Side-chain preferences of a nanobody at the loops of an EfeO-type cupredoxin-like domain

The surface covered by this nanobody consists of neighbouring loops and the edge of a strand on an EfeO-type cupredoxin-like domain-containing protein from Nitrosomonadales. It mixes nonpolar side chains with a histidine, a lysine and several acidic residues. All structures and binding outcomes here are computed predictions, and none is an assay measurement.

Target sequence: MKISLLLLTWAYLGLVTISMTVSAAPNEISREQQARKPITVTIDAFQFQPDEIMIKRGQSIIFINKDEVPHTVTPDKNRHFIPSGIIKGGEQHEVLFESVGVQDYSCDFHPSMRGRVIVK

Starting nanobody: QVQLVESGGSLVQPGGSLRLSCAASGRTSLIKVIGWFRQAPGKEREFVAAIKWSDGSTNYADSAKGRFTLSRDNTKNTVYLQMNSLKPDDTAVYYCAADPIGDNVEDRRSYAYWGQGTQVTVSS

Predicted structure:
């Protein structure tokens, strides 16, 4: 009888403490969600808006194409991120930035369309 | 990076004919398809005809089949749209466009480069 009661109490307290530690830190959850939350760049009138942005390593940017023509998000000189590929009008593409540093990019179809991501 | 210039738009009578031209310049090696689109007042831009650069194969909207013929001059990066048996419903601004993707010749969202348009008016 003593061993069964102790095992039940110990398992119940263990589950409650694990559950409370996971749920007791709203700021920690918000900080983790913010660190992984995508940021948006709009492609409109043949421009990246904003055309310069600062993010943390491991954050993503969603590029939303509001033009009717297709665009790309392509790294300029060094391949610091995986290019978006083709983003047709009305479509979007998420780009993950893993490398620290300045990431200059342009559109393959419209080379005067330029942008910059500063990854810290 | 690719420039397109349309010409040949005019006023014609019903049943008449007209030939549109589209001259491509710049980085023409990017071109996989040249297409013609049209936009009547108050309507969306719609597909008319396309020609694949690699093999010269053509595709026509139902409204154009049997009346319009798309051809190219391989040596001059120029495409021609011959329009016969013109109807008042053919009245529109006609746009030449270049597609560097080639996945769906009728999808206007594949066309990265567009001309300024040339007006075609079919009226008595």
């Amino acid at each position: 009888m003593k061993i069964s009661l102790l095992l039940l109490t110990w398992a119940y307290l263990g589950l409650v403490t694990i559950s409370m530690t996971v749920s007791a830190a709203p700021n920690e959850i918000s900080r983790e969600q913010q660190a992984r939350k995508p940021i948006t760049v709009t492609i409109d009138a043949f421009q990246f808006q904003p055309d310069e942005i600062m993010i943390k390593r491991g954050q993503s940017i969603i590029f939303i194409n509001k033009d009717e023509v297709p665009h790309t998000v392509t790294p300029d000189k060094n391949r610091h991120f995986i290019p978006s590929g083709i983003i047709k009008g009305g479509e979007q593409h998420e780009v993950l930035f893993e490398s620290v540093g300045v990431q200059d990019y342009s559109c393959d179809f419209h080379p005067s369309m330029r942008g910059r991501v500063i990854v810290k | 990076q690719v420039q397109l210039v349309e010409s040949g738009g005019s006023l014609v009578q019903p049943g008449g004919s007209l030939r549109l031209s589209c001259a491509a310049s710049g980085r023409t090696s990017l071109i996989k398809v040249i297409g013609w689109f049209r936009q009547a007042p108050g309507k969306e831009r719609e597909f008319v005809a396309a020609i694949k650069w690699s093999d010269g194969s053509t595709n026509y909207a139902d409204s154009a089949k049997g009346r319009f013929t798309l051809s190219r001059d391989n040596t001059k990066n120029t495409v021609y749209l011959q329009m016969n048996s013109l109807k008042p419903d053919d009245t529109a601004v006609y746009y030449c466009a270049a597609d560097p993707i080639g996945d769906n010749v009728e999808d206007r969202r594949s066309y990265a480069y567009w001309g300024q348009g040339t007006q075609v008016t079919v009226s008595s």

Residues are numbered sequentially along each chain, without an antibody numbering scheme. The starting binder works mainly through its third complementarity-determining loop, CDR3. Its Pro100, Ile101, Ala112 and Tyr113 cover the patch formed by target Pro70, Ile86 and Phe109, while its Asp103, Asp107, Arg109 and Ser110 surround target Lys88. Every edit is made in the binder, on the running best, which is initially this sequence.

Design 1. The Arg108Ala and Tyr113Leu variant's predicted grip on the target is looser than that of the starting design. In CDR3, Arg108 only grazes target Glu68, and alanine has no stable contact. Tyr113 rests against target Phe109 and hydrogen-bonds to its backbone, whereas leucine scarcely reaches it. Binder Asp107 also loses its salt bridge to target Lys88, and new contacts, including a bridge from binder Arg27 to target Asp108, apparently fail to compensate. Neither edit is kept.

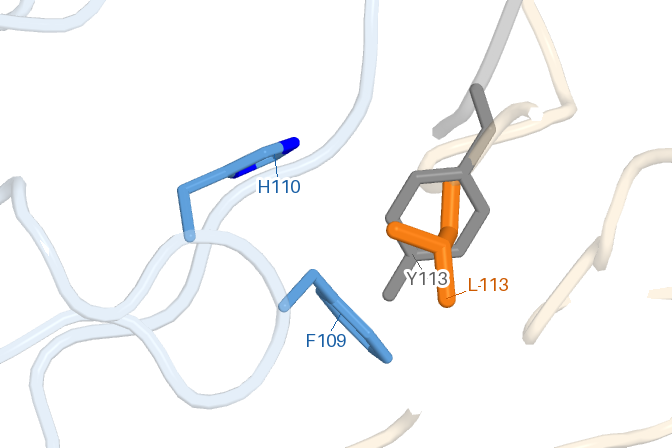
Tyr113Leu beside target Phe109 and His110, with the old side chain gray, the new one orange and target residues blue. Throughout, dashed lines are the polar contacts of just the one model drawn; only those that persist from model to model count as bonds in the text.

Design 2. Per the model, binding after Ala112Arg and Tyr113Phe moves sharply downward, and the binder cannot be placed reliably. Ala112 ordinarily sits against target Pro70 and Phe109, with a backbone hydrogen bond to target His110. Arginine may be too large for that space, although the simultaneous removal of the Tyr113 hydroxyl prevents a firm attribution.

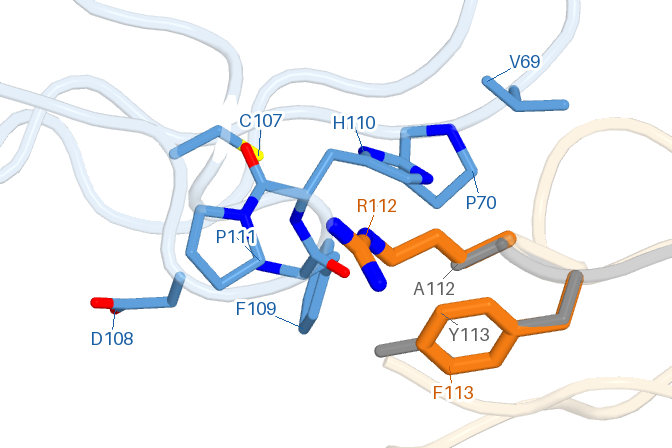
Ala112Arg and Tyr113Phe laid onto the earlier pose, near target Pro70, Phe109 and His110.

Design 3. With Arg27Met and Val33Ala, both in CDR1, the binder is expected to bind more tightly. Arg27 has no lasting contact, but methionine settles against target Pro111, and the binder's framework residue Gln1 shifts from that proline to target His110. Position 33 stays clear of the target with either residue. A flexible nonpolar chain plausibly suits the proline ring, though this pair alone cannot apportion the gain. The design becomes the running best.

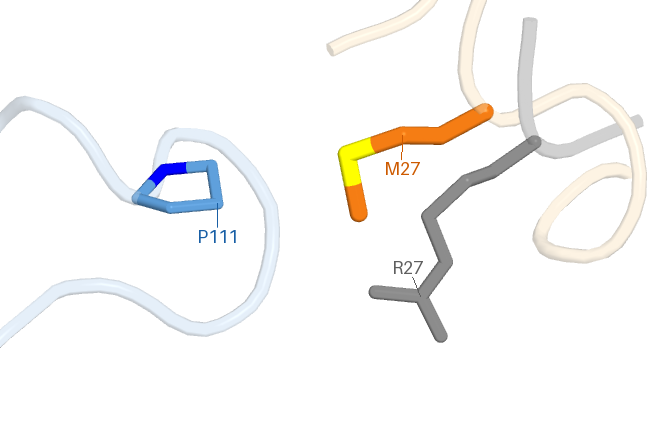
Arg27Met beside target Pro111.

Design 4. Following Asp103Tyr and Tyr111Val, the binder is predicted to hold the target much less tightly, with no dependable bound arrangement. In CDR3, Asp103 forms a salt bridge with target Lys88, which neutral tyrosine cannot reproduce. Tyr111 only brushes target Val69 and Pro70, but its ring might support the loop, so either edit could contribute.

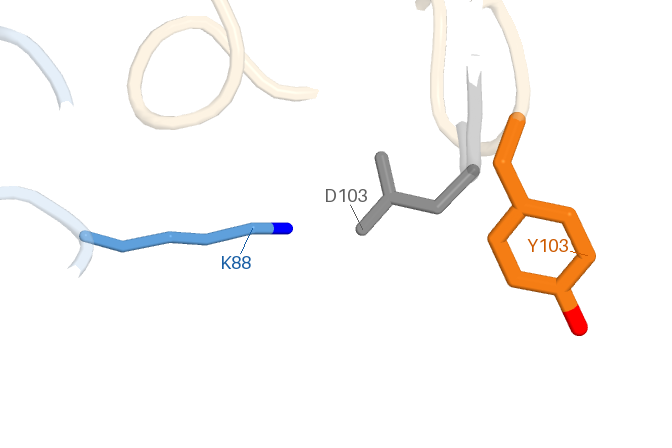
Asp103Tyr laid onto the earlier pose, beside target Lys88.

Design 5. The modelled grip of the Ala112Ser variant is far looser than that of the running best, and its position on the target is uncertain. This lone edit adds just a hydroxyl to the methyl group lying against target Pro70 and Phe109. The likely inference is that this snug, nonpolar site accepts little extra bulk or polarity.

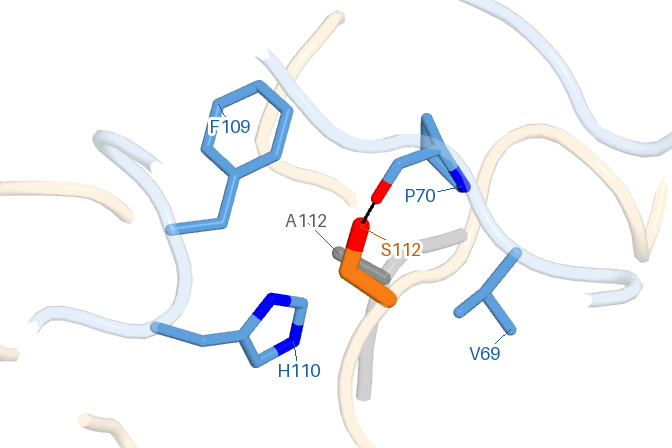
Ala112Ser among target Val69, Pro70, Phe109 and His110.

Design 6. After Arg109Asp, predicted binding falls steeply, and no trustworthy complex emerges. Binder Arg109 lies along target Lys88, despite their like charges, and forms a salt bridge with target Glu91 on the strand. Aspartate is shorter and oppositely charged, so it presumably gives up that packing and repels the glutamate.

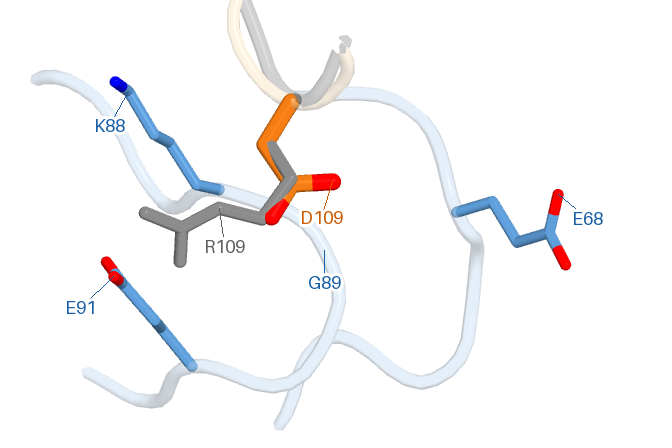
Arg109Asp laid onto the earlier pose, near target Glu68, Lys88 and Glu91.

Design 7. With Ile101Glu and Tyr113Ile, the binder is expected to bind much less tightly. Ile101 touches target Pro70, Ile86 and Phe109; glutamate keeps only Ile86 and pairs with target Lys88, while binder Asp107 loses its own bridge to that lysine. Isoleucine at 113 still meets target Phe109 but lacks the tyrosine's hydrogen bond and its contact with target His110. Binder Met27 also leaves target Pro111. The new salt bridge seems a poor exchange for these losses.

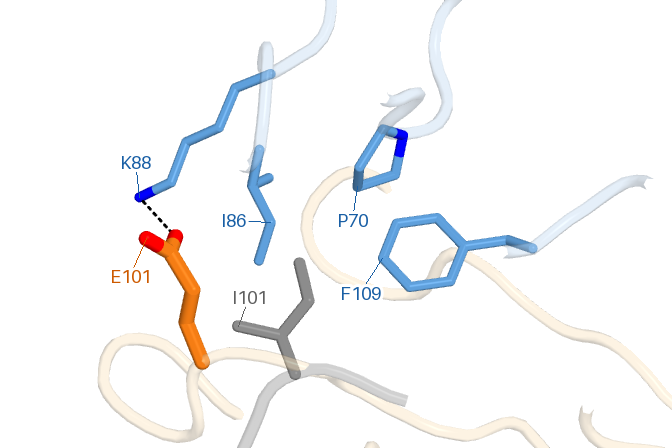
Ile101Glu among target Pro70, Ile86, Lys88 and Phe109.

Design 8. Following Ser29Phe and Leu30Ile in CDR1, the binder is predicted to bind the target more tightly. Position 29 makes no persistent contact before or after. Leu30 skims target Asp108, and isoleucine adds a light touch on target Phe109. So small a change in contacts does not clearly explain the gain, and both edits pass together into the running best.

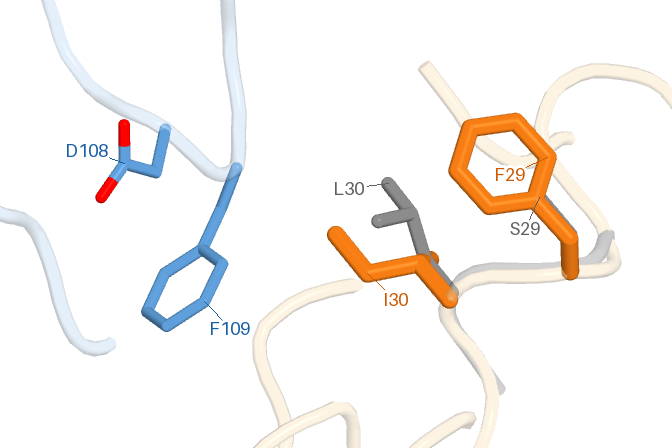
Ser29Phe and Leu30Ile near target Asp108 and Phe109.

Design 9. The Asp55Gly variant's computed grip is about the same as before. Neither residue at this CDR2 position engages the target, which is consistent with the charge being dispensable. The running best retains Asp55.

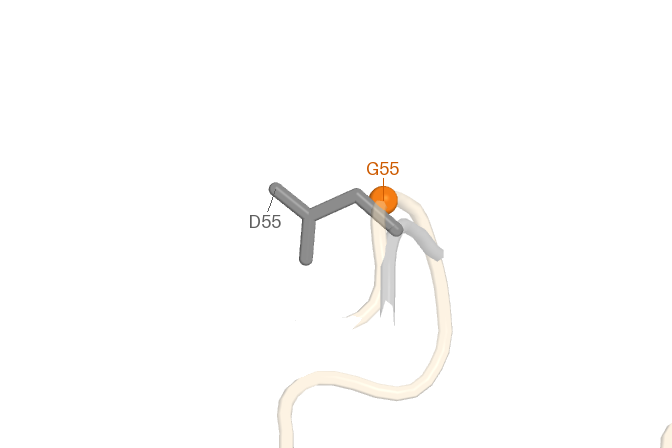
Asp55Gly, with no target residue near enough to be drawn.

Design 10. Per the model, binding after Tyr113Asp moves upward. The tyrosine's packing against target Phe109 and His110 disappears, as does its hydrogen bond to the Phe109 backbone. Instead, aspartate hydrogen-bonds to target His110, and binder Gln1 gains a backbone-to-backbone hydrogen bond with target Phe109. A short carboxylate is a natural partner for histidine and may also leave room for the binder's N-terminus. This design is the new running best.

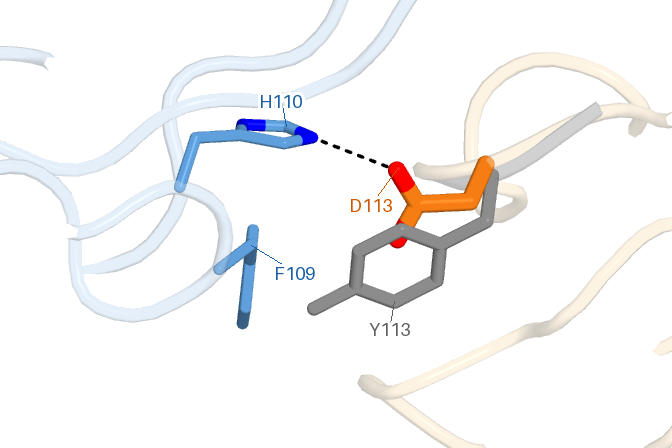
Tyr113Asp beside target Phe109 and His110.

Design 11. With Ile101Phe and Asp113Tyr, much weaker binding is expected, and the model finds no convincing placement. The edits remove the aspartate's hydrogen bond to target His110 and put a rigid ring where Ile101 fits against target Pro70 and Ile86. Because earlier designs dock with Tyr113, the phenylalanine is the likelier cause of the lost placement, though it is not tested alone.

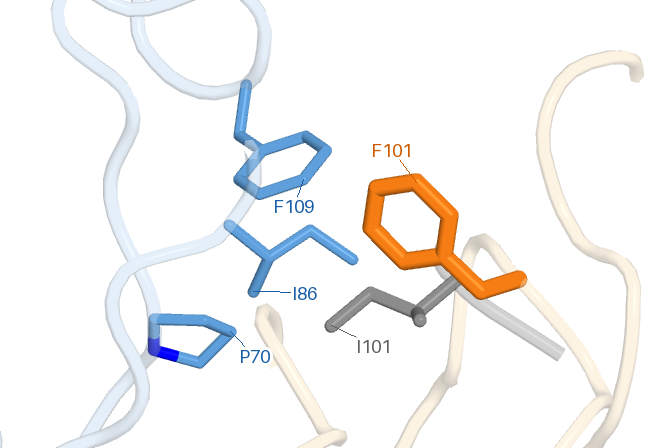
Ile101Phe near target Pro70, Ile86 and Phe109.

Design 12. Following Ala112Thr, the binder is predicted to bind far less tightly. Threonine preserves the alanine's contacts with target Pro70 and Phe109 and the backbone hydrogen bond to target His110. However, binder Ser110 loses its hydrogen bond to target Lys88, and the charge of binder Arg109 no longer lies close to that lysine. The larger side chain may displace the adjoining loop, in keeping with the serine and arginine variants at 112.

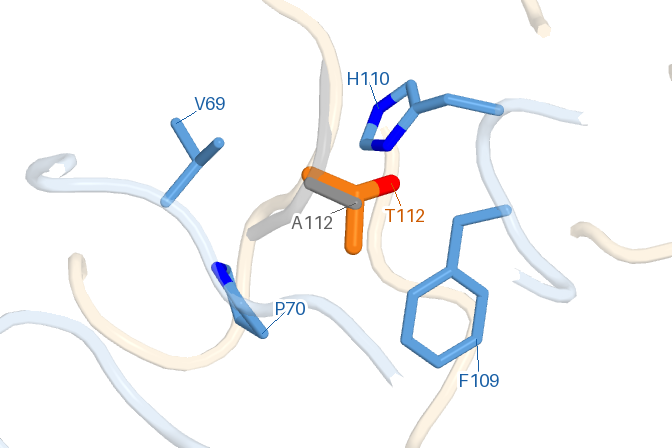
Ala112Thr among target Val69, Pro70, Phe109 and His110.

Design 13. The Ser110Arg variant's predicted grip is far looser than before. Serine's hydrogen bond to target Lys88 gives way to a positive charge beside the lysine, and binder Asp103 and Asp107 both lose their salt bridges to it. Repulsion and crowding probably disrupt the whole polar cluster.

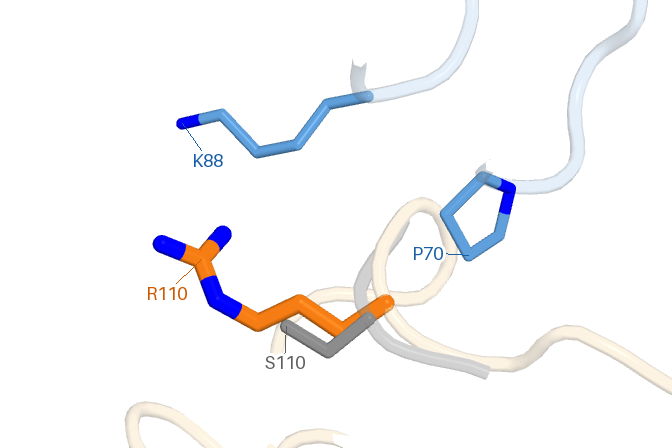
Ser110Arg near target Pro70 and Lys88.

Design 14. Modelled binding after Met27Arg and Asp103Met drops markedly. Arginine at 27 keeps the contact with target Pro111 and adds a hydrogen bond to the backbone of target Asp108. Methionine at 103 forfeits the salt bridge to target Lys88 and finds no other partner. Binder Ser110 also releases that lysine, and binder Ile30 loses the contact it has with target Phe109 in the running best. The missing acid is a plausible cause, but the reversion at 27 may share responsibility.

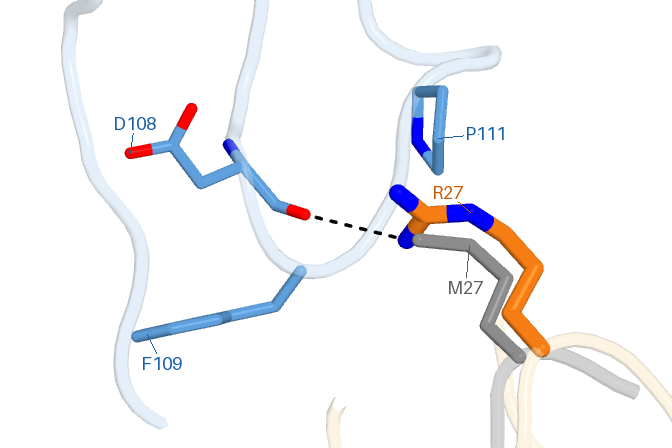
Met27Arg beside target Asp108, Phe109 and Pro111.

Design 15. With Asp103Gln and Tyr111Met, the binder is expected to bind much less tightly. Methionine at 111 is as marginal to target Val69 and Pro70 as tyrosine is. Glutamine at 103, polar but uncharged, does not hold target Lys88. Binder Arg109 and Ser110 lose their packing and hydrogen bond, respectively, with that lysine, and the arginine's bridge to target Glu91 breaks. Asp103 may therefore organise the cluster, although every edit there has a companion.

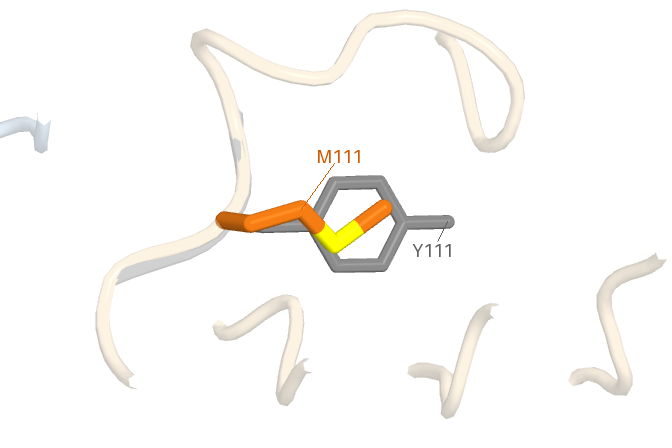
Tyr111Met, with no target residue within drawing range.

Design 16. Following Ala33Val, the binder is predicted to bind about as tightly as the running best, which keeps its alanine. Neither side chain has a steady contact with the target. Since this edit reverses half of design 3 without evident cost, Met27 is the more probable source of that earlier gain.

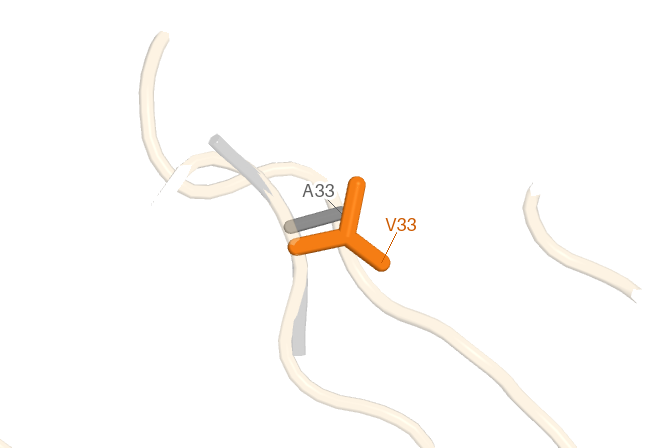
Ala33Val, with no target residue close enough to appear.

Design 17. The computed grip of the Ile101Leu and Arg109Glu variant is far looser than before, and its docking is unreliable. Glutamate places a negative charge where the arginine pairs with target Glu91, echoing the aspartate of design 6. Leucine remains nonpolar but branches differently from the isoleucine that meets target Pro70 and Ile86. Its own effect cannot be separated from the charge reversal.

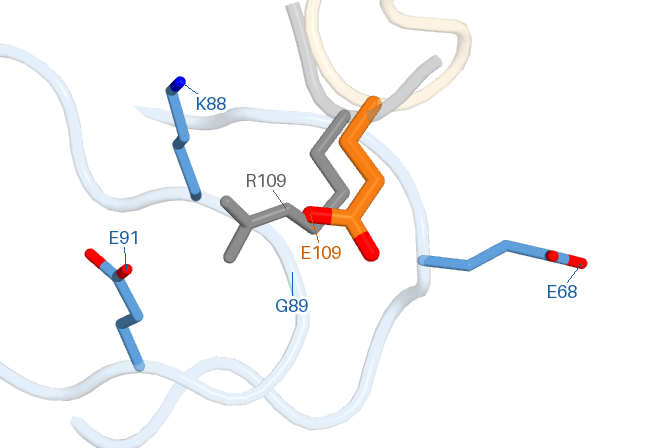
Arg109Glu near target Glu68, Lys88 and Glu91.

Design 18. Per the model, binding after Ile101Trp and Arg109Phe declines severely, and the complex is left ill-defined. Tryptophan may overfill the isoleucine's place against target Pro70 and Ile86. Phenylalanine at binder position 109 could in principle lie along target Lys88, but it cannot form the salt bridge to target Glu91. Either edit could account for the result, and neither is kept.

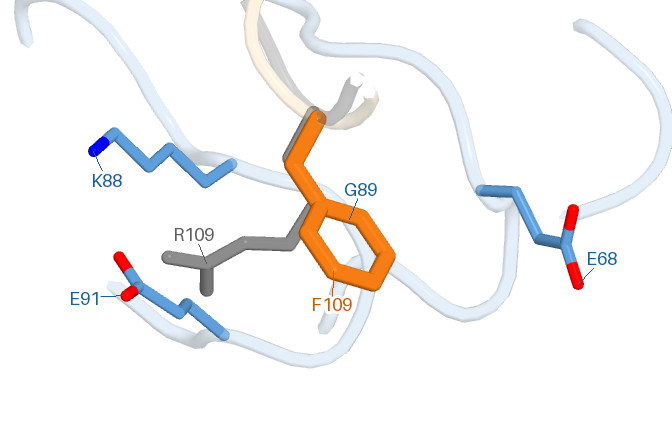
Arg109Phe near target Glu68, Lys88 and Glu91.

The best design overall is design 10, which carries Arg27Met, Ser29Phe, Leu30Ile, Val33Ala and Tyr113Asp. It is predicted to bind far better than the starting nanobody, with a confidently modelled interface.

Final sequence: QVQLVESGGSLVQPGGSLRLSCAASGMTFIIKAIGWFRQAPGKEREFVAAIKWSDGSTNYADSAKGRFTLSRDNTKNTVYLQMNSLKPDDTAVYYCAADPIGDNVEDRRSYADWGQGTQVTVSS

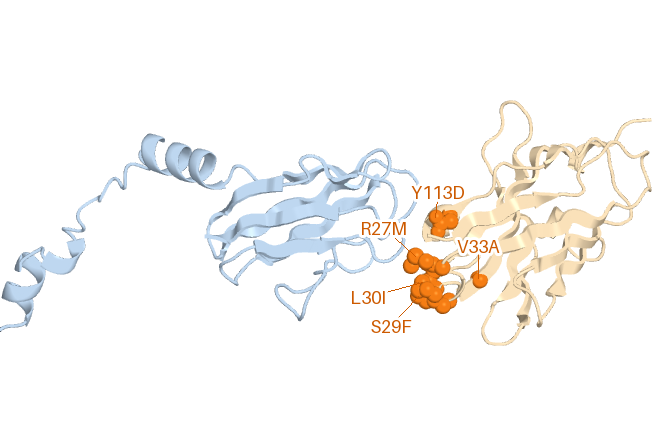
The whole final complex, with the target pale blue, the binder pale orange and side chains that differ from the start as orange spheres.

The predictions favor a binder whose CDR3 fits the target's nonpolar patch closely. Binder position 112 prefers a small nonpolar side chain, alanine, against target Pro70 and Phe109, with Pro100 also covering the phenylalanine. Isoleucine suits binder position 101, against target Pro70 and Ile86, although its alternatives appear only in paired edits. Around target Lys88, the favored arrangement has acids at binder positions 103 and 107, the latter never edited, a small hydrogen-bonding serine at 110, and an arginine at 109 that reaches target Glu91.

The predicted gains lie at the rim of this core. Aspartate at binder position 113 suits target His110, methionine at 27 appears to suit target Pro111, and Phe29 and Ile30 help as a pair, while positions 33 and 55 are indifferent to the edits tried. The predictions argue against even a slightly larger residue at 112, arginine at 110 and loss of the positive charge at 109. More tentatively, they also discourage a neutral residue at 103 and a charged or aromatic one at 101.